# Substitutions in a nanobody against a translation initiation inhibitor

The target is a translation initiation inhibitor from the Terrabacteria group.

Target sequence: MSTVTHLNPPELHSSPAYSQATVAEAGRTLYIGGQNGTDRDGVITGGIAEQTAQALRNVLTLLAAAGAGPEHVARLNVYLAAHVDPAEAYAATGPVWGPHPTAVTVLRVAGLGRPEALVEIEATAALG

Starting nanobody, numbered sequentially: EVQLVESGGGLVQAGGSLRLSCVASGITISNNVMAWYRQPPGNERDWVATIYKSKTYYADSVKGRFTVSRDNAKNTLYLQMNSLEPEDTATYYCWDLFNEIWGQGTLVTVSS

Folding the sequences together gives this model.
């Protein structure tokens, strides 16, 4: 049973990369804190493509710990370091995230909490 | 004024090959993120492959069988599909990240 309904009114532009809005069903909500491209030891390596892929794997790990998958995600927020190529970050998401568009915001920010971080991703999921 | 037009779909037997084309007009596809998606009958669109600069990415279900490429001189994106399976039956769409536009799709039917 889906816990997230996707709203894409025809009056608005459509995109495979995201949904214009989502409606989460009432129930338990999972708030996933911002994930950097950290490995199990907390080390960040690689450029924006590698860090984006790792940050998303960390989101998937947290979803799985709650018995959920990417289809339960109602909201993603993506924060990129100021000089990052956003297109390269986006291109790297397919192998990891797959066909799970949701409501998303992407920002370039002046800095992230860790100086080596190029990306941070937080998510909100509806568990039902 | 801005269009992506897919072609090359058709009926093919399992194990066969097809090459899909996506011709862009009104925009240039060089240095863009271009992708192929597919929509199986009665299902949502699934990501298939992405190309950006010299890098390519593939869904696990098609890796090793499909190859995305582009010809910048012809402003055309390609998807070479080999070793086709009935599960590959879908309408295939090209997608352009920067202009956020879809093509109209081309139907691929793989018979067993």
């Amino acid at each position: 049973m889906s816990t997230v309904t996707h709203l894409n009114p025809p009056e608005l532009h459509s995109s495979p990369a995201y949904s214009q809005a989502t409606v989460a069903e009432a129930g338990r909500t999972l708030y996933i804190g911002g994930q950097n491209g950290t490995d199990r030891d907390g080390v960040i390596t690689g450029g924006i493509a590698e860090q984006t892929a790792q940050a998303l794997r960390n989101v998937l790990t947290l979803l799985a710990a709650a018995g959920a998958g990417p289809e339960h995600v109602a909201r993603l927020n993506v924060y990129l370091a100021a000089h990052v190529d956003p297109a390269e970050a986006y291109a790297a998401t397919g192998p990891v995230w797959g066909p799970h568009p949701t409501a998303v915001t992407v920002l370039r920010v002046a800095g992230l909490g860790r100086p080596e971080a190029l990306v941070e991703i937080e998510a909100t999921a509806a568990l039902g | 004024e801005v269009q992506l037009v897919e072609s090359g779909g058709g009926l093919v037997q399992a194990g066969g090959s097809l090459r899909l084309s996506c011709v862009a007009s009104g925009i240039t596809i060089s240095n863009n993120v271009m992708a192929w998606y597919r929509q199986p009958p009665g299902n949502e669109r699934d990501w298939v492959a992405t190309i950006y600069k010299s890098k390519t990415y593939y869904a696990d279900s098609v890796k090793g069988r499909f190859t995305v490429s582009r010809d910048n001189a012809k402003n055309t994106l390609y998807l070479q599909m080999n070793s086709l399976e009935p599960e590959d039956t879908a309408t295939y769409y090209c997608w352009d990240l920067f202009n956020e536009i879809w093509g109209q799709g081309t139907l691929v039917t793989v018979s067993s």

All structures and effects described here come from computation, not from experiment.

## Step 1: glutamate 100 to threonine

The binder's Glu100, in CDR3, lies against the target's His13 and hydrogen-bonds to it and to Tyr18. With threonine here, the predicted hold on the target is tighter, and this variant becomes the working design.

Thr100 still touches His13 but loses the hydrogen bonds, while binder Trp95 shifts from target Ser15 to Tyr90. That aromatic contact may help, although the contacts do not clearly explain the gain.

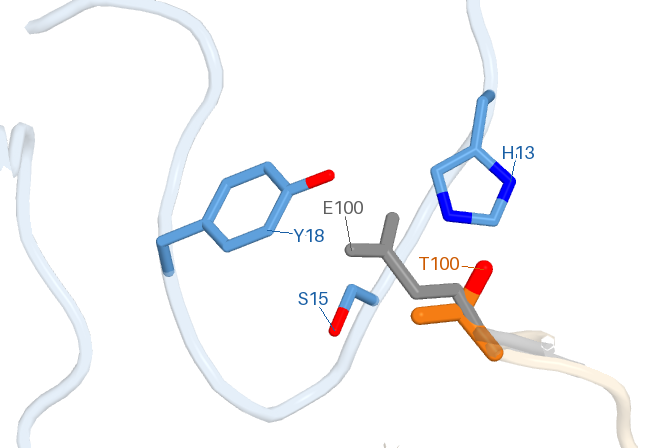
Glutamate 100 (gray) to threonine (orange), with target His13, Ser15 and Tyr18 in blue. Only one of the repeated predictions is pictured each time, with dashes for its possible hydrogen bonds; the text counts only contacts that most of the models share.

## Step 2: lysine 55 to arginine, tyrosine 57 to phenylalanine

In CDR2, Lys55 forms a salt bridge with target Glu88, and Tyr57 rests on target Ala91, Ala92 and Pro95. Once both substitutions are in, predicted affinity is lower, so neither is kept.

Arg55 bridges to target Glu50 as well as Glu88, and Phe57 keeps the ring's partners. The missing hydroxyl may matter, but no lost contact accounts for the result.

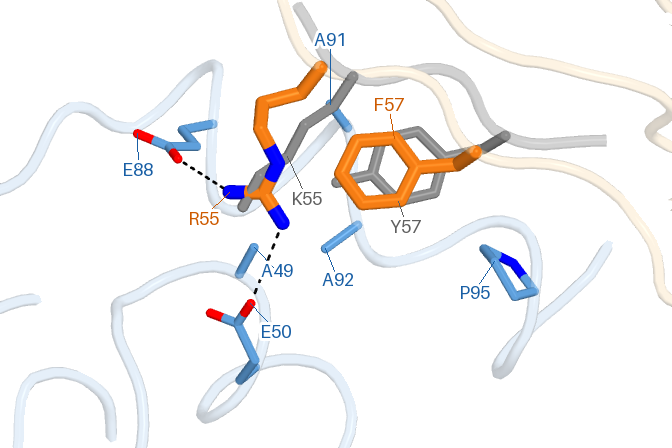
Lysine 55 to arginine and tyrosine 57 to phenylalanine, with target Glu50, Glu88 and Pro95.

## Step 3: valine 33 to leucine, lysine 55 to arginine, phenylalanine 98 to tyrosine

Val33 in CDR1 touches target Ala87 and Tyr90, Lys55 pairs with Glu88, and Phe98 in CDR3 meets Ala87. After these substitutions, the binder is predicted to bind tighter, and all three join the working design.

Leu33 also reaches target Ala91, Arg55 switches to Glu50, and Tyr98 stays on Ala87. The longer leucine plausibly covers more of the helix, though no single substitution can take the credit.

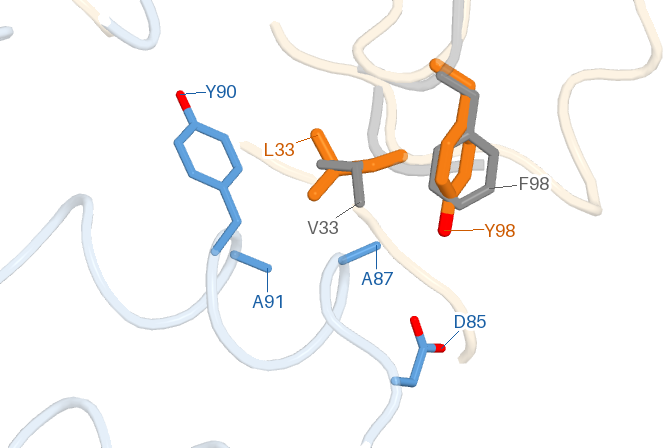
Valine 33 to leucine and phenylalanine 98 to tyrosine, with target Ala87, Tyr90 and Ala91.

## Step 4: tyrosine 57 to phenylalanine, tyrosine 58 to arginine

Tyr57 covers target Ala91, Ala92 and Pro95, while its CDR2 neighbor Tyr58 only grazes Pro95. The computed change in binding is a decrease, and the working design stands.

The contacts hardly change, leaving the loss unexplained. Phe57 has now appeared in two weaker variants, which hints that the hydroxyl is useful.

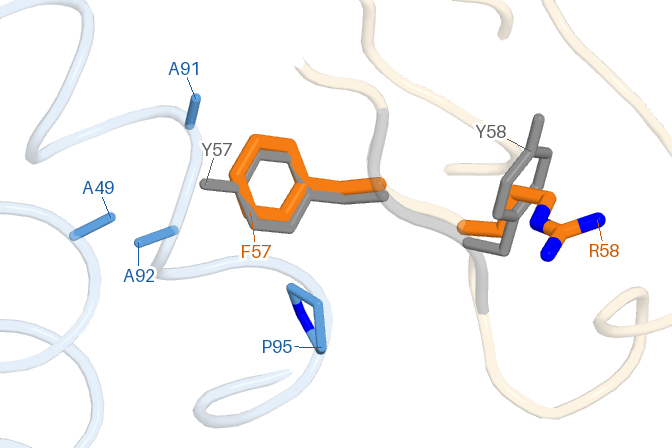
Tyrosine 57 to phenylalanine and tyrosine 58 to arginine, with target Ala91, Ala92 and Pro95.

## Step 5: leucine 97 to isoleucine, tyrosine 98 to leucine, threonine 100 to valine

In CDR3, Leu97 contacts target Ala87 and Tyr90, Tyr98 meets Ala87, and Thr100 now only brushes His13 and Ser14. Against the working design, this variant is the weaker predicted binder and is dropped.

Val100 settles against target His13 and Ser15, but Ile97 loses Ala87. Binder Trp95 trades Tyr90 for Ser15, and binder Trp102 leaves target Pro16. These losses may outweigh the new packing.

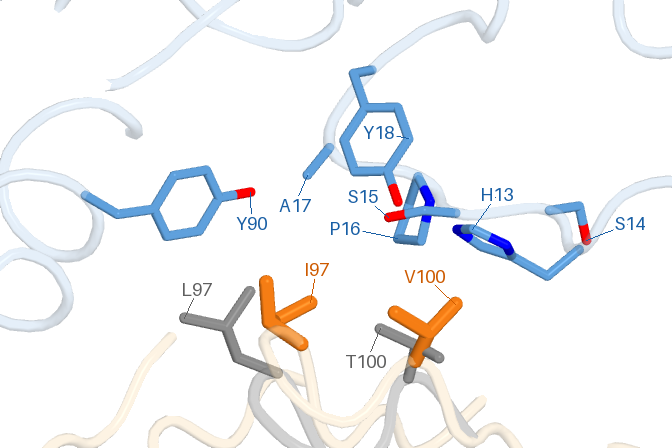
Threonine 100 to valine and leucine 97 to isoleucine, with target His13, Ser15 and Tyr90.

## Step 6: tyrosine 52 to lysine, leucine 97 to tryptophan, tyrosine 98 to histidine

Tyr52 in CDR2 hydrogen-bonds to target Asp85 and lies across Asp85, Ala87 and Glu88. Leu97 and Tyr98 share Ala87, with Leu97 also on Tyr90. The prediction classes this set as strongly affinity-reducing, and it is discarded.

Lys52 forms a salt bridge with Asp85 while binder Lys53 loses its own, so the added charge seems merely to displace an existing pair. Trp97 adds target Pro86, but His98 nearly leaves Ala87.

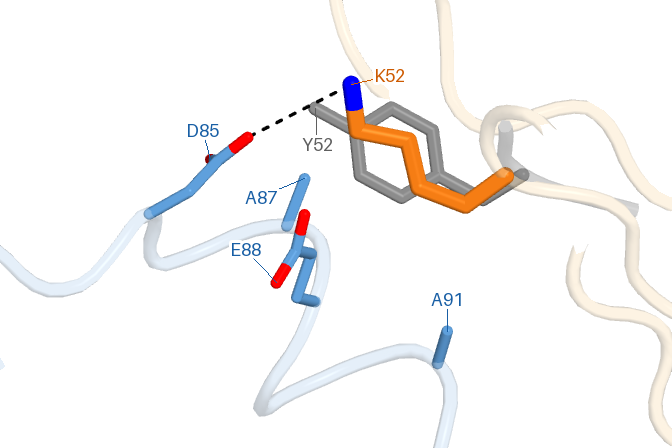
Tyrosine 52 to lysine, with target Asp85, Ala87 and Glu88.

## Step 7: tyrosine 52 to methionine, arginine 55 to asparagine, tyrosine 57 to tryptophan

Tyr52 bonds to target Asp85, Arg55 pairs with Glu50, and Tyr57 covers the patch around Ala92. With all three replaced, the modelled hold is far looser, and none is kept.

The binder cannot be placed reliably, so its new contacts are unknown. Giving up a hydroxyl and a charge while enlarging a ring may disturb too much of CDR2.

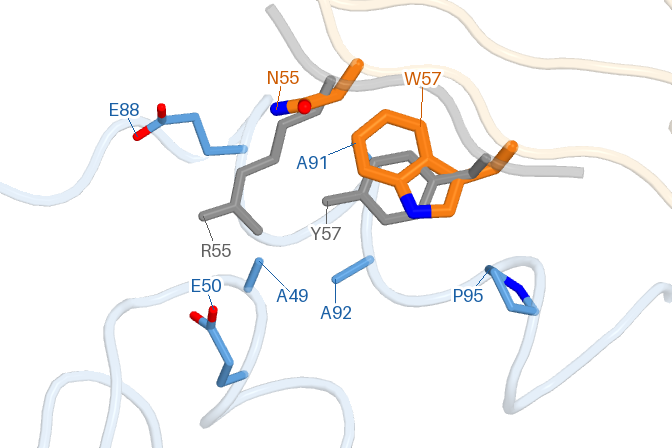
Tyrosine 57 to tryptophan and arginine 55 to asparagine, with target Glu50, Ala92 and Pro95.

## Step 8: leucine 33 to alanine, tyrosine 52 to phenylalanine, tyrosine 98 to asparagine

All three binder residues touch target Ala87. Leu33 also reaches Tyr90 and Ala91, and Tyr52 bonds to Asp85. With these substitutions in place, expected affinity is much lower, so the working design is unchanged.

No dependable binding geometry emerges. The smaller side chains probably cover less of the helix, and phenylalanine lacks the hydroxyl for bonding to Asp85.

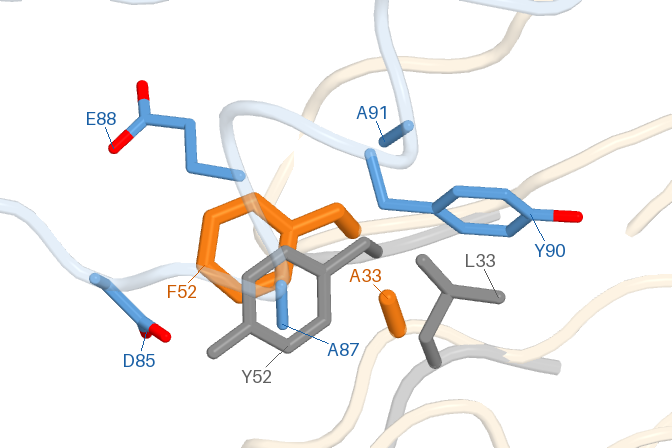
Tyrosine 52 to phenylalanine and leucine 33 to alanine, with target Asp85, Ala87 and Tyr90.

## Step 9: tyrosine 57 to arginine

The binder's Tyr57 sits on target Ala91, Ala92 and Pro95. After this single substitution, the nanobody is predicted to bind far more loosely, and tyrosine stays.

The variant's placement is uncertain, but the loss traces to this position. A patch of alanines and proline likely suits a flat ring better than a flexible, charged chain.

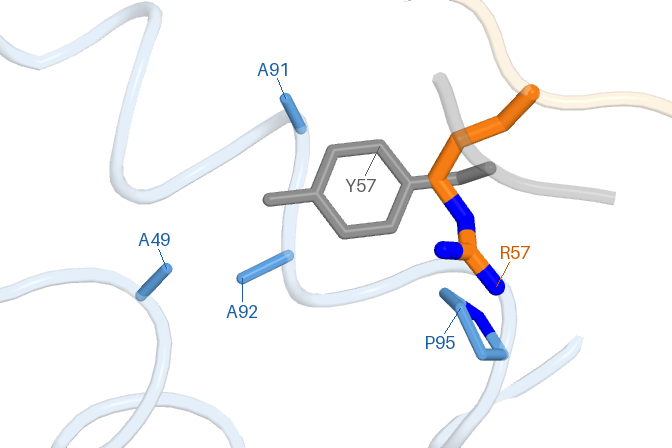
Tyrosine 57 to arginine, with target Ala91, Ala92 and Pro95.

## Step 10: threonine 100 to glutamate

Thr100 lightly touches target His13 and Ser14, and this substitution restores the starting residue. Computed binding decreases, so threonine is retained.

Glu100 regains hydrogen bonds to His13 and Tyr18. In the binder's framework, Tyr37 bonds to target Tyr90 and Arg45 meets Pro16. However, Arg55 moves from Glu50 to Glu88, and Tyr57 loses Ala92. The extra hydrogen bonds may not repay these shifts or the cost of partly burying a charge.

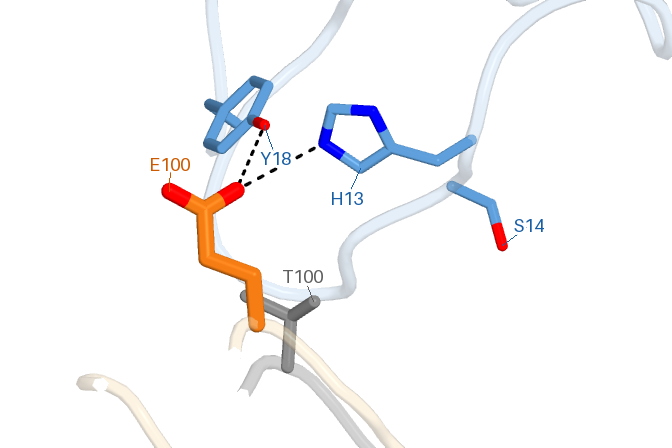
Threonine 100 to glutamate, with target His13, Ser14 and Tyr18.

## Step 11: leucine 33 to phenylalanine, tyrosine 52 to leucine, tyrosine 58 to tryptophan

Leu33 contacts target Ala87, Tyr90 and Ala91, Tyr52 bonds to Asp85, and Tyr58 skims Pro95. The variant is predicted to be a weaker binder than the working design and is set aside.

Phe33 and Trp58 find no new partners. Leu52 gains Ala91 but loses Asp85, and binder Thr50 comes off Ala91. The missing Asp85 bond is one plausible cause.

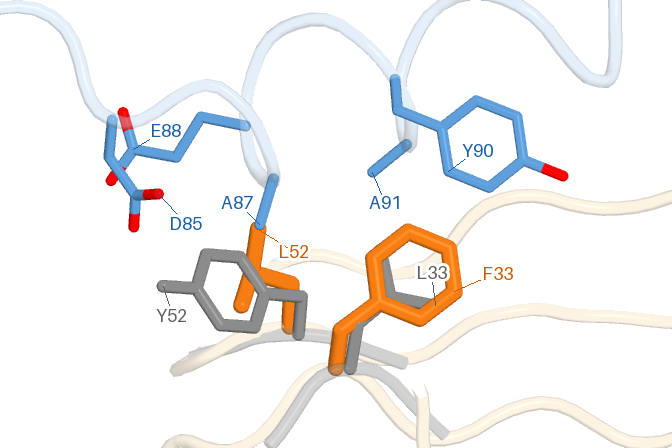
Tyrosine 52 to leucine and leucine 33 to phenylalanine, with target Asp85, Tyr90 and Ala91.

## Step 12: lysine 53 to arginine, tyrosine 57 to arginine, leucine 97 to phenylalanine

Lys53 in CDR2 pairs with target Asp85, Tyr57 covers Ala91, Ala92 and Pro95, and Leu97 meets Ala87 and Tyr90. The combination is computed to be strongly affinity-reducing and is not adopted.

Arg53 loses the salt bridge. Arg57 moves onto target Gly94 and Pro95, which binder Trp47 vacates, and Thr50 loses Ala91. This disruption seems to outweigh gains such as Phe97 reaching Pro86 and Trp102 bonding to target Ser14.

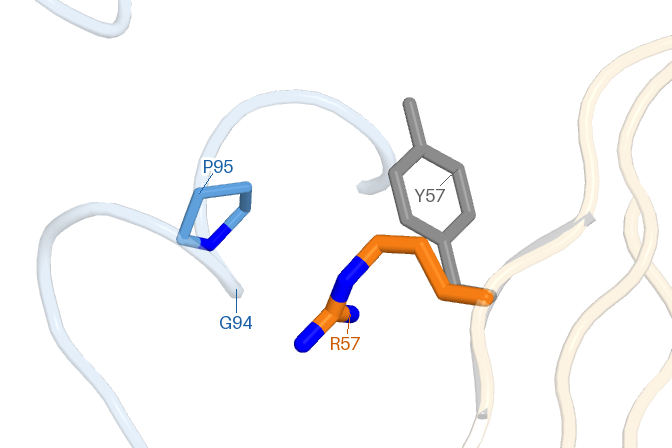
Tyrosine 57 to arginine, with target Gly94 and Pro95 and the old binder laid onto the new pose.

## Step 13: tyrosine 57 to threonine, tryptophan 95 to tyrosine, leucine 97 to methionine

Tyr57 lies on the target's alanine and proline patch, Trp95 in CDR3 spans target Pro16 and Tyr90, and Leu97 touches Ala87 and Tyr90. The predicted effect is a much looser hold, so all three stay as they were.

The modelled complex is too uncertain to read contacts from. Shrinking two aromatic side chains probably removes useful packing.

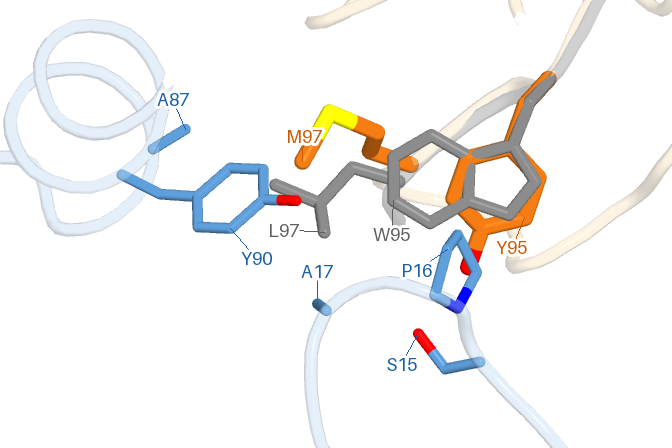
Tryptophan 95 to tyrosine and leucine 97 to methionine, laid onto the earlier design's pose, with target Pro16, Ala87 and Tyr90.

## Step 14: leucine 33 to glutamine, tyrosine 52 to arginine

Leu33 and Tyr52 share target Ala87, with the leucine extending to Tyr90 and Ala91 and the tyrosine to Asp85 and Glu88. Once both are replaced, predicted affinity is far lower, and the pair is rejected.

No trustworthy arrangement is found. Although arginine could complement the nearby acids, two polar chains likely fit poorly over the alanines.

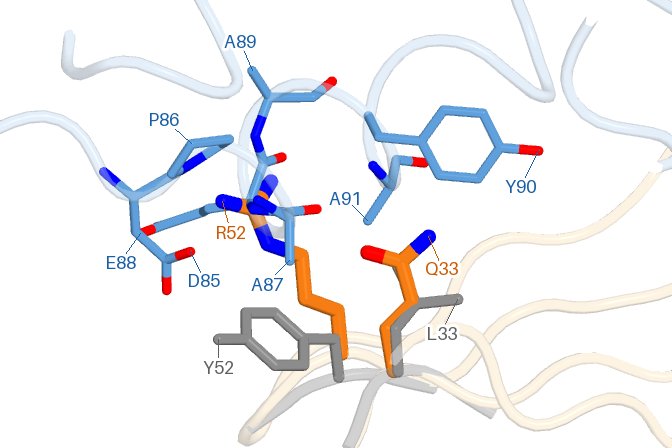
Tyrosine 52 to arginine and leucine 33 to glutamine, laid onto the earlier design's pose, with target Asp85, Ala87 and Glu88.

## Step 15: threonine 50 to tryptophan

Thr50 in CDR2 sits against target Ala91. After the substitution, the binder is expected to bind much more loosely, so threonine remains.

The variant has no well-defined position on the target. The proteins probably approach too closely here to admit an indole ring.

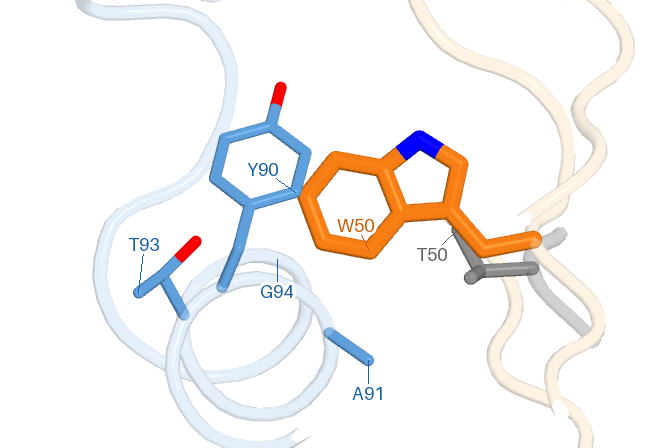
Threonine 50 to tryptophan, with target Tyr90, Ala91 and Gly94.

## Step 16: threonine 50 to serine, arginine 55 to lysine, tyrosine 58 to proline

Thr50 touches target Ala91, Arg55 pairs with Glu50, and Tyr58 grazes Pro95. The computed change is a large decrease in binding, and nothing carries forward.

Ser50 and Pro58 make no consistent contact, and Lys55 returns to Glu88. Threonine's methyl group may be missed, and proline may distort the backbone, but the effects cannot be separated.

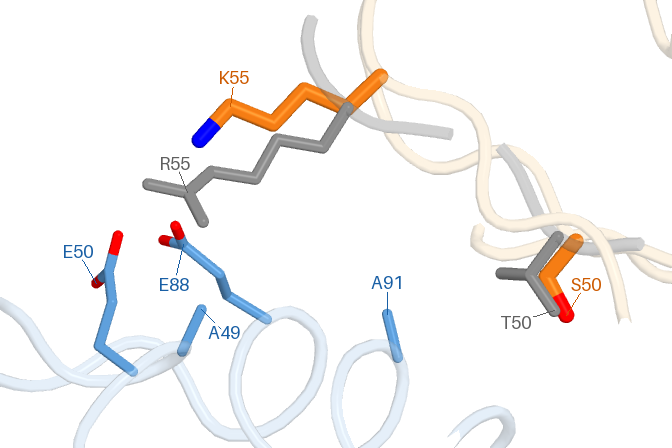
Arginine 55 to lysine and threonine 50 to serine, with target Glu50, Glu88 and Ala91.

## Step 17: leucine 33 to valine, tyrosine 52 to phenylalanine, arginine 55 to lysine

Leu33 covers target Ala87, Tyr90 and Ala91, Tyr52 bonds to Asp85, and Arg55 bridges to Glu50. Compared with the working design, this is a far weaker predicted binder, and it is dropped.

Its contacts cannot be assigned with confidence. Undoing two substitutions from step 3 may compound the loss of the Tyr52 hydroxyl.

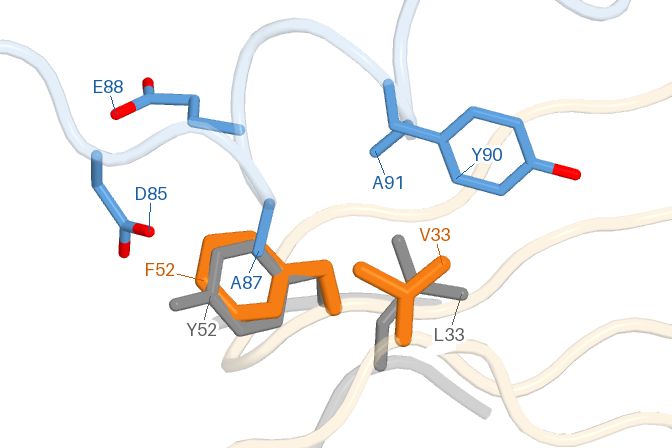
Tyrosine 52 to phenylalanine and leucine 33 to valine, with target Asp85, Ala87 and Ala91.

## Step 18: leucine 97 to tyrosine, threonine 100 to glutamate

Leu97 rests on target Ala87 and Tyr90, while Thr100 brushes His13 and Ser14. The prediction classes the pair as affinity-enhancing, and both enter the working design.

Tyr97 keeps the same partners, Glu100 hydrogen-bonds to target His13 and Ser15, and binder Arg55 gains target Ala49. Glu100 alone was unfavorable in step 10, so Tyr97 makes the difference in this setting. Its ring may fit the helix better or reposition CDR3 to suit the glutamate.

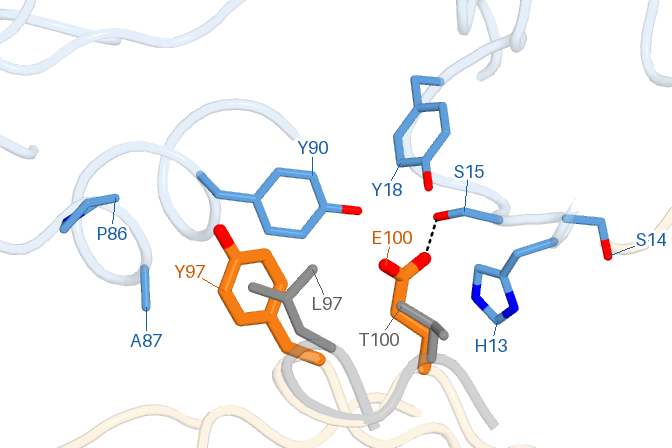
Leucine 97 to tyrosine and threonine 100 to glutamate, with target His13, Ser15, Ala87 and Tyr90.

## The resulting design

The best design is the one from step 18: EVQLVESGGGLVQAGGSLRLSCVASGITISNNLMAWYRQPPGNERDWVATIYKSRTYYADSVKGRFTVSRDNAKNTLYLQMNSLEPEDTATYYCWDYYNEIWGQGTLVTVSS

It is predicted to bind far better than the start, with a confidently modelled interface. It carries valine 33 to leucine, lysine 55 to arginine, leucine 97 to tyrosine and phenylalanine 98 to tyrosine, with position 100 back at glutamate.

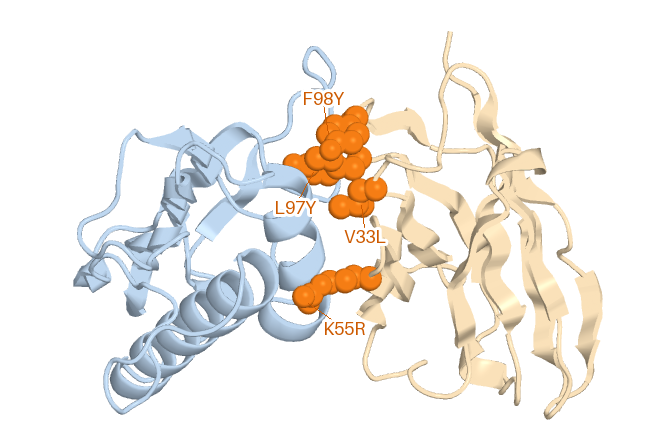
The whole final complex, with the target pale blue, the binder pale orange and the side chains that differ from the start as orange spheres.

## What this target wants from a binder

The predictions favor nonpolar and aromatic cover along the target's helical stretch from Ala87 to Pro95. The binder supplies it through Leu33, Trp47, Tyr57 and Tyr97, with a compact threonine at position 50. Binder Trp95 links target Tyr90 to Pro16, which binder Tyr37 and Trp102 also touch.

Around this core, they favor partners for the target's acids: Tyr52 for Asp85, Lys53 for Asp85 and Glu88, and Arg55 for Glu50. At binder position 100, threonine is preferred alongside Leu97, while glutamate does well alongside Tyr97.

They argue most directly against arginine at binder position 57 and tryptophan at 50. Every variant replacing Tyr52 also fares worse, though always with other substitutions present. Added hydrogen bonds or salt bridges do not by themselves improve predicted binding, so the safer course is to preserve the packing on the helix.